Substitutions in a minibinder against a Lentilactobacillus protein

The target is a putative amidase domain-containing protein from Lentilactobacillus, possibly just one domain of it. Its sequence is: MDKNQRREVQYERKHYKHYDKKYPNFSGTFARGDCTNWASQDRLHAAGGMTSRDKHARKHFGSGNRISTKHSKWYCRHAKSTLFGLRKHWNYSTSWTTVKGFYKYWAGTKHRPHFVTSSFRRVMAHVRVGDVIQLHSKKDGWHHTVTVSKVAKHMVYYTSHNKNRLFAPLTKIKSLTGLAKTNKIRVIEMGI

The starting minibinder has 64 residues: MVEVRVNGNPFLNNPYPTLEAAVRAVLRDSGDDDLPLEDQLALKPGESIDVEQEDGRVYRIRRR

The two are predicted to dock like this:
Amino acid sequence: MDKNQRREVQYERKHYKHYDKKYPNFSGTFARGDCTNWASQDRLHAAGGMTSRDKHARKHFGSGNRISTKHSKWYCRHAKSTLFGLRKHWNYSTSWTTVKGFYKYWAGTKHRPHFVTSSFRRVMAHVRVGDVIQLHSKKDGWHHTVTVSKVAKHMVYYTSHNKNRLFAPLTKIKSLTGLAKTNKIRVIEMGI
Amino acid sequence: MVEVRVNGNPFLNNPYPTLEAAVRAVLRDSGDDDLPLEDQLALKPGESIDVEQEDGRVYRIRRR
């Protein structure tokens, strides 16, 4: 594994179940959970920090509670205390926190190679450590984001939040049935 | 009760009885299906949040 892949795996071992307090915890939310927020943290720490463009987006974010749905922005930070020390808030883009936004940013704005398939065999033959996998079902559409953590001869392993998993075999994604069954998989080649 | 503004202009149907109703009103007005859900906003009474759109519009959702 190269330097960025080692950084990612170190971050995953540390934070797959002991969530990093520098970021929000969305585990209690019904519609989105924490899965994409986690993948964004994992990607950031694999790269050793934010790009110049991502730092610029953060600088334009003022005090107070603010969210951006712009596909050109990818950030998440703790907002400073508001006047009178009221509850602190998180400032973020939906590209950091949502399945759709992450795809729009990385595949669209950042032009990362990507593909959609129904074949687990094709996914396992193609992915590298640090790539991102998103899941589709008839019930929920594109609804889940996980990060590739290890590629072995006969198995690919992922790390995720919601559920909190470290080096889970990719075949575990097949556990749902019916309308909730994974029927499409999207790979985003993150190039870490 | 929840109040919504777009670029400083109040929505006609203010105030909304719930955060969910206010978020649905923003979805209808914006057409943006990638907006945060009400539970991700986590607004307590007295708090507000600004939501910036691709075209530069800014919605303010304020919980009374």

The site includes a target strand at N65 to S68, loops around F26, K70 and R87, and helical residues such as T94 and K100. The binder meets it with its second strand and the flanking loops. All structures and binding effects here are computed, not measured. Each design is built on, and compared with, the best so far, called the template.

We begin with V51G, in the binder's second strand, where valine only grazes target I67 and T69. Predicted binding drops sharply, and no reliable pose emerges. With so little contact to lose, the likely cause is that flexible glycine destabilizes the strand.

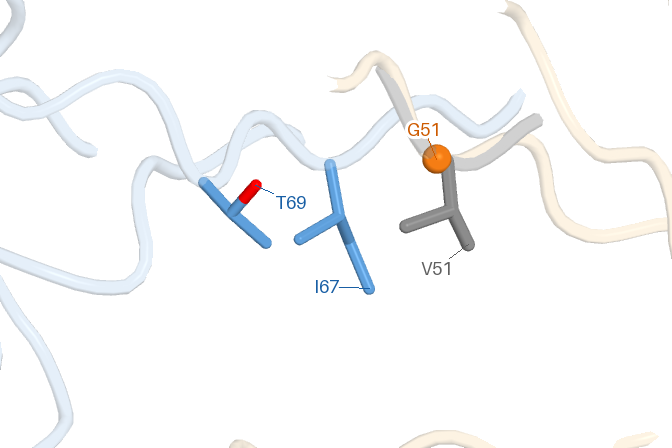
V51G laid onto the template's pose near target I67 and T69, with the old side chain gray, the new orange and target residues blue. These views use one predicted model apiece and draw its polar contacts as dashes; the text counts only contacts that most of the models share.

Next come D34N and E52S. Loop residue D34 hydrogen-bonds to target T94 and T98 and rests against K100. Strand residue E52 pairs its backbone with target I67 and T69 and forms a salt bridge with K70. Modeling suggests a loss of affinity, with the pose uncertain. Removing two negative charges near lysines may be responsible, though their effects cannot be separated.

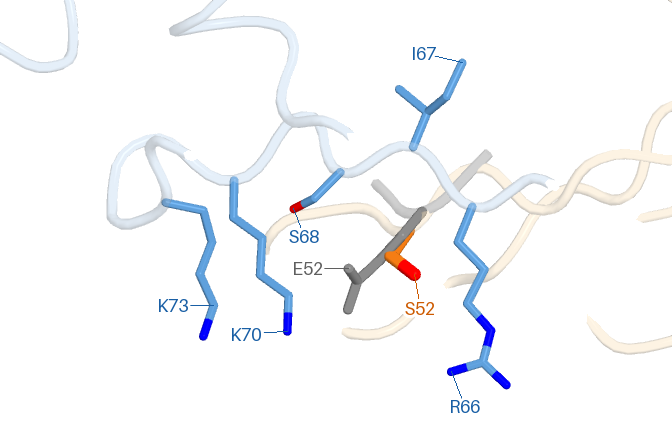
E52S beside target R66, I67, S68, K70 and K73.

E38R and K44M both alter the loop before the strand. E38 has no stable partner, and K44 lies near target R87. The pair produces tighter predicted binding and becomes the template. R38 lies against target F30, M44 against target R87, and P36 against target T98, although D32 loses its hydrogen bond to target T69. Relief of the repulsion between lysine and arginine plausibly contributes, but neither substitution is tested alone.

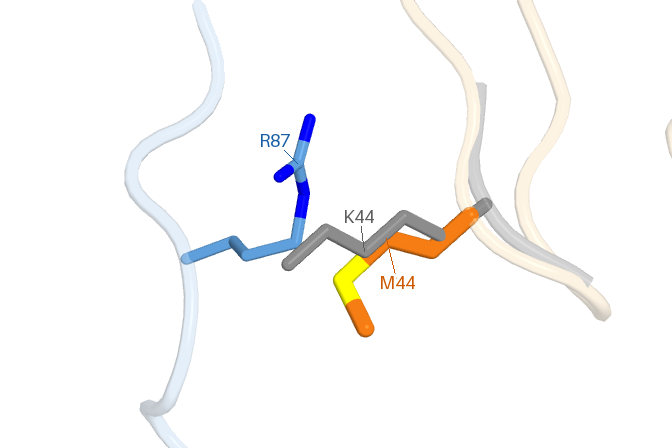
K44M beside target R87.

D39P replaces a loop aspartate that rests on target F30. Its computed binding is judged far better, and it is carried forward. The pose shifts: P39 sits against target F26, S27 and G28, L35 reaches target I67, and P36 gains contact with target T97 and a backbone hydrogen bond to target Y92. Proline probably stiffens the loop while offering the aromatic F26 a nonpolar ring.

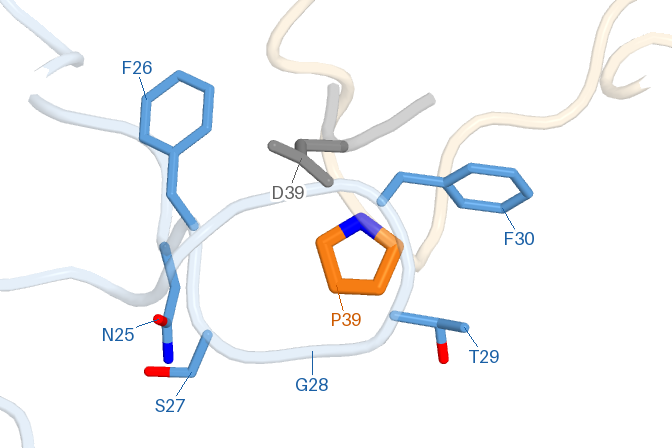
D39P near target N25 to F30, with the old binder laid onto the new pose.

A42T and M44W change two loop residues that meet target R87, A42 through a backbone hydrogen bond and M44 through packing. Predicted binding goes up, making this the template. The same contacts persist, so they do not explain the gain. Tryptophan's broad ring may suit arginine's flat, charged group, but threonine could also contribute.

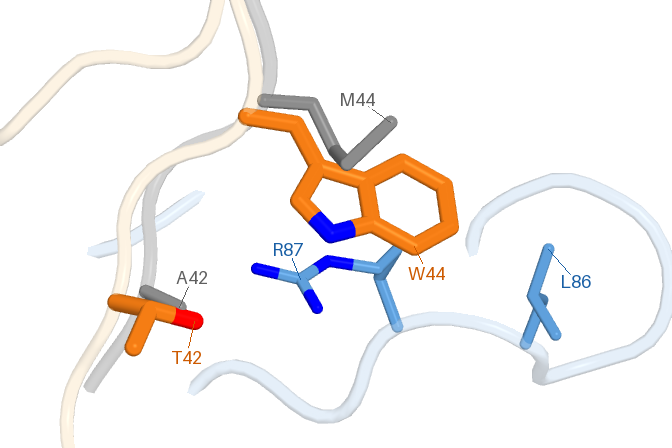
M44W and A42T beside target L86 and R87.

P39T exchanges the proline lying against target F26, S27 and G28. The modeled binder loses much of its affinity. T39 only brushes target F26, the pose shifts, and the contacts that binder L35 and P36 gained with D39P disappear. This suggests that the proline positions its neighbors too.

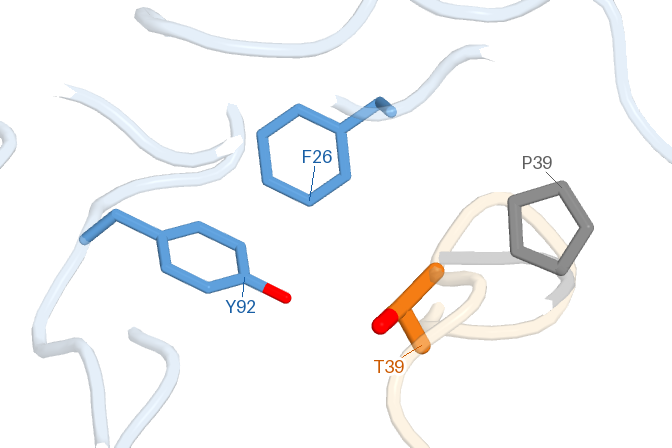
P39T near target F26 and Y92, with the old binder laid onto the new pose.

P36L replaces a loop proline that nestles against target T94, T97 and T98 and makes a backbone hydrogen bond to Y92. The result is much weaker predicted binding. In a shifted pose, L36 just grazes target T98, and R38 loses contacts it had acquired with target P24 and W90. Leucine is also nonpolar, so proline's compact shape and rigidity are probably what matter.

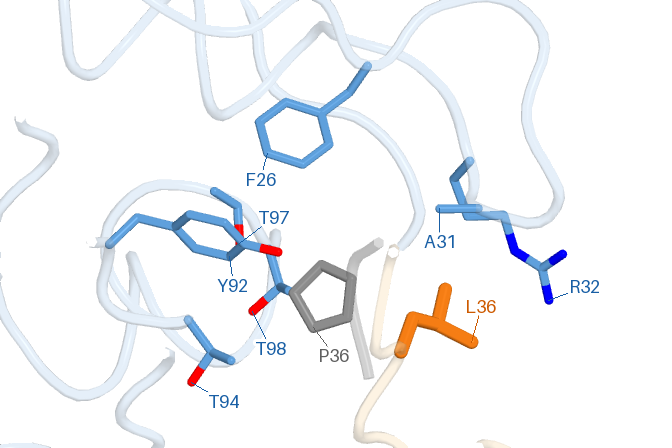
P36L near target F26, Y92, T94, T97 and T98.

D50I and E52H alter the strand. D50 pairs its backbone with target N65 and I67 and forms a salt bridge with R66. E52, besides its backbone pairing, now hydrogen-bonds to target S68 and bridges to K70 and K73. Computed binding is judged far worse, and the binder cannot be placed reliably. Losing both acids probably removes much of the attraction to this positive edge.

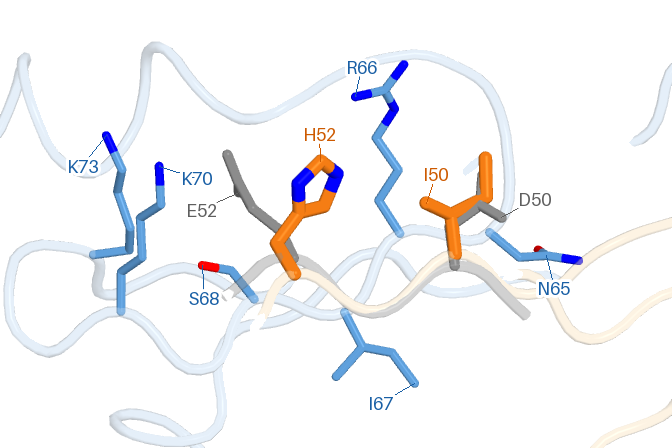
D50I and E52H along target N65 to S68, K70 and K73.

E47I changes a strand glutamate that forms a salt bridge with target R87 and a hydrogen bond with H89. Predicted binding falls steeply. I47 scarcely reaches target H89, and binder Q40 and T42 lose their hydrogen bonds to target N25 and R87, respectively. The likely problem is that a hydrocarbon cannot replace glutamate's polar interactions.

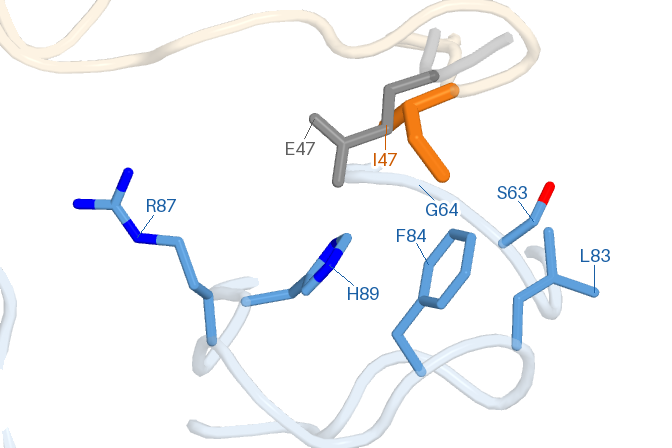
E47I near target S63, F84, R87 and H89.

I49R and D50E change strand neighbors: I49 leans on target N65, and D50 bridges to target R66. Modeling suggests a large loss of affinity. E50 keeps the backbone pairing and salt bridge, while R49 hydrogen-bonds to the backbone of target W90. The pose shifts, costing loop contacts with target I67, T94 and K100. Arginine is the more drastic change and the likelier cause, but it is not isolated.

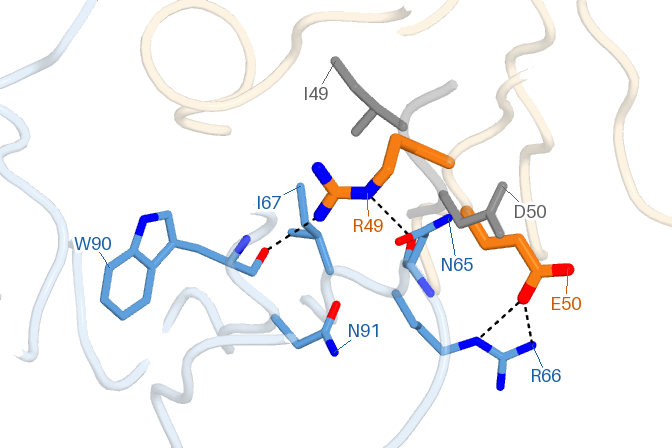
I49R and D50E near target N65, R66, I67 and W90.

P39E returns to the proline beside target F26, S27 and G28. It yields much weaker predicted binding. E39 contacts target N25 instead, and binder Q40 loses its hydrogen bond to that residue. Like aspartate and threonine, glutamate seems unable to supply proline's shape and constraint.

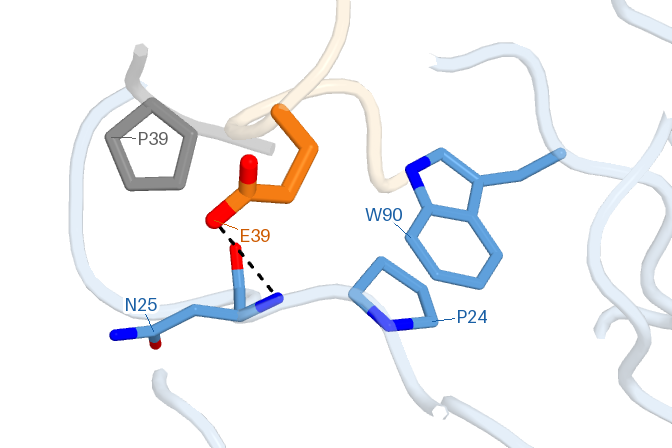
P39E near target P24, N25 and W90, with the old binder laid onto the new pose.

W44I and E52H replace the tryptophan on target R87 and the glutamate engaging target S68, K70 and K73. Computed binding is judged worse. I44 still touches target R87. H52 keeps its backbone pairing but turns to target R66, which loses its salt bridge with binder D50. The missing charge pairs offer an explanation, though the smaller side chain at 44 may also count.

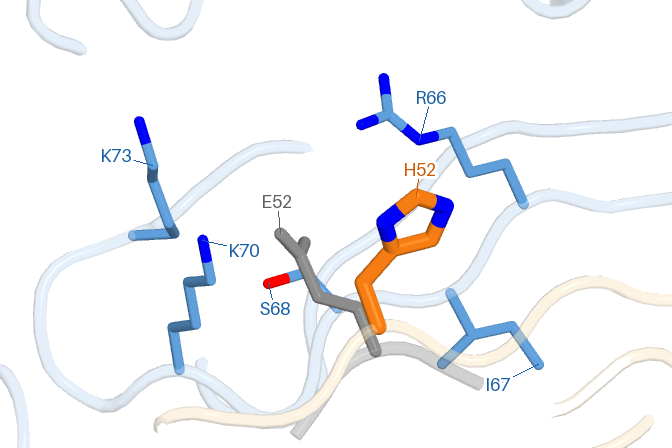
E52H beside target R66, I67, S68, K70 and K73.

L41R changes a loop leucine in light contact with target N65. Predicted binding goes down. R41 finds no lasting partner, and Q40 loses its hydrogen bond to target N25, while P36 gains contact with target F26. These changes explain little; leucine may help support the loop.

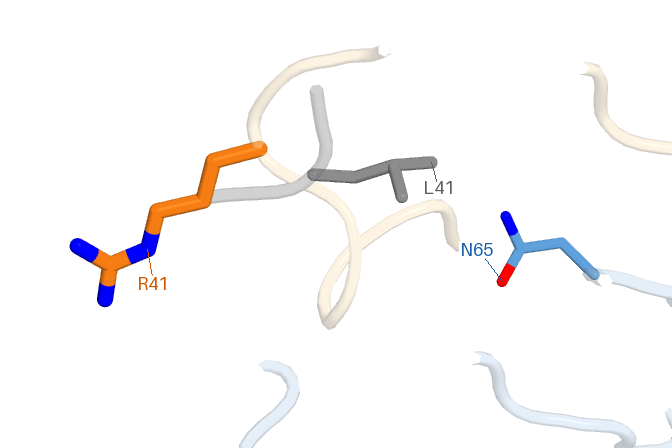
L41R beside target N65.

E47Y revisits the glutamate held by target R87 and H89. The modeled binder loses affinity. Y47 rests against target S63 instead, and T42 loses its backbone hydrogen bond to target R87. The new packing apparently cannot make up for the missing charge.

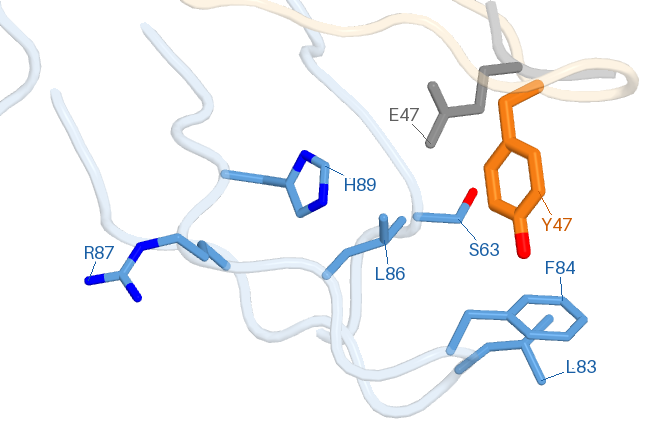
E47Y near target S63, F84, R87 and H89.

E52P changes the glutamate whose backbone pairs with target I67 and T69. It produces far weaker predicted binding, with no dependable pose. Proline lacks both the charge and the amide hydrogen used in strand pairing, so it probably breaks up this edge.

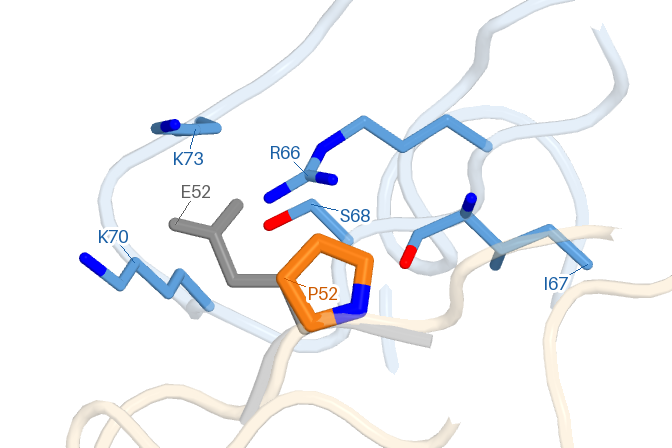
E52P laid onto the template's pose near target R66, I67, S68, K70 and K73.

E52L and E54R replace that same glutamate and a loop glutamate that touches target K70 and hydrogen-bonds to the backbone of H71. Computed binding is judged far worse. The binder docks differently, with L52 on target F26 and R54 bridging to target D140, close to the positive R32. Exchanging two negative charges for one positive probably makes the lysine-rich patch unattractive.

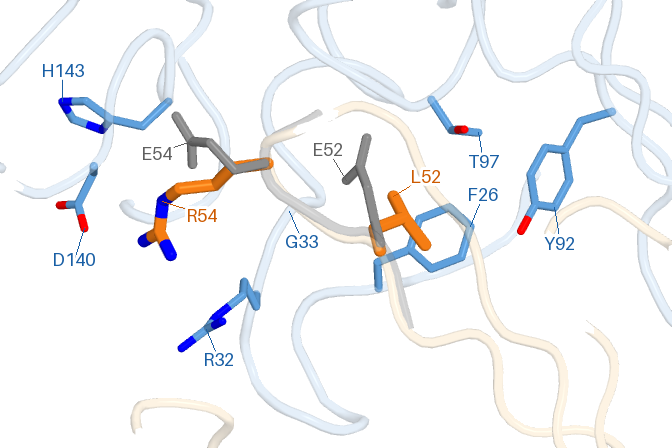
E52L and E54R near target F26, R32 and D140, with the old binder laid onto the new pose.

P36R and E47N alter the proline against target T94, T97 and T98 and the glutamate at target R87 and H89. Predicted binding drops greatly. In a shifted pose, R36 approaches the like-charged target R32, while N47 hardly reaches target R87 and H89. Both changes plausibly hurt, given the single substitutions at these positions.

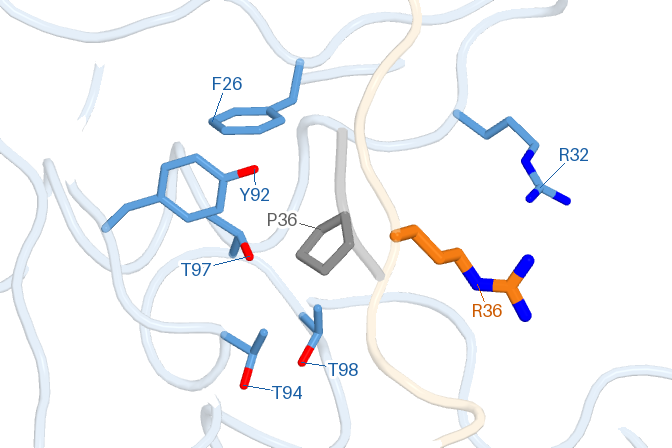
P36R near target F26, R32, Y92, T94, T97 and T98.

The best design overall carries E38R, D39P, A42T and K44W. It is predicted to bind far better than the start, with a confidently modeled interface. Its sequence is: MVEVRVNGNPFLNNPYPTLEAAVRAVLRDSGDDDLPLRPQLTLWPGESIDVEQEDGRVYRIRRR

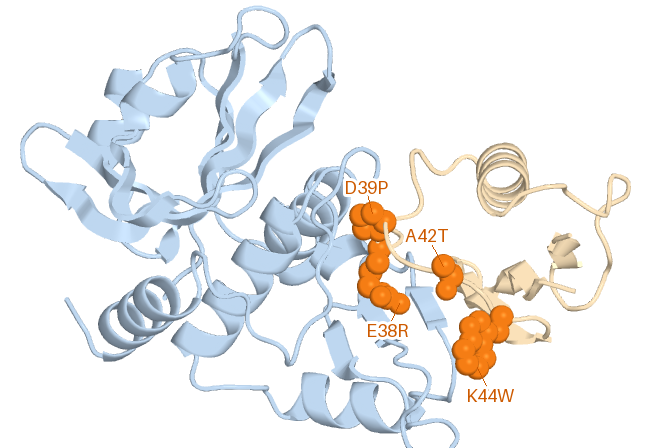
The final complex, with the target pale blue, the binder pale orange and side chains that differ from the start as orange spheres.

The predictions favor a binder strand that pairs with target N65, I67 and T69 and offers acids to the surrounding positive charges: E47 for target R87, D50 for target R66, and E52 for target K70 and K73. In the loop, they favor P36 against the target's threonines and P39 against target F26. W44 with T42 is the best combination tried beside target R87, and R38 lies against target P24, F26 and W90, although these three substitutions arrive in paired changes and their individual value is unknown.

The predictions also favor keeping binder L41, I49 and V51 nonpolar, despite their modest contacts. They argue against glycine or proline in the pairing strand, replacing either loop proline, and removing the acids that face the target's arginines and lysines.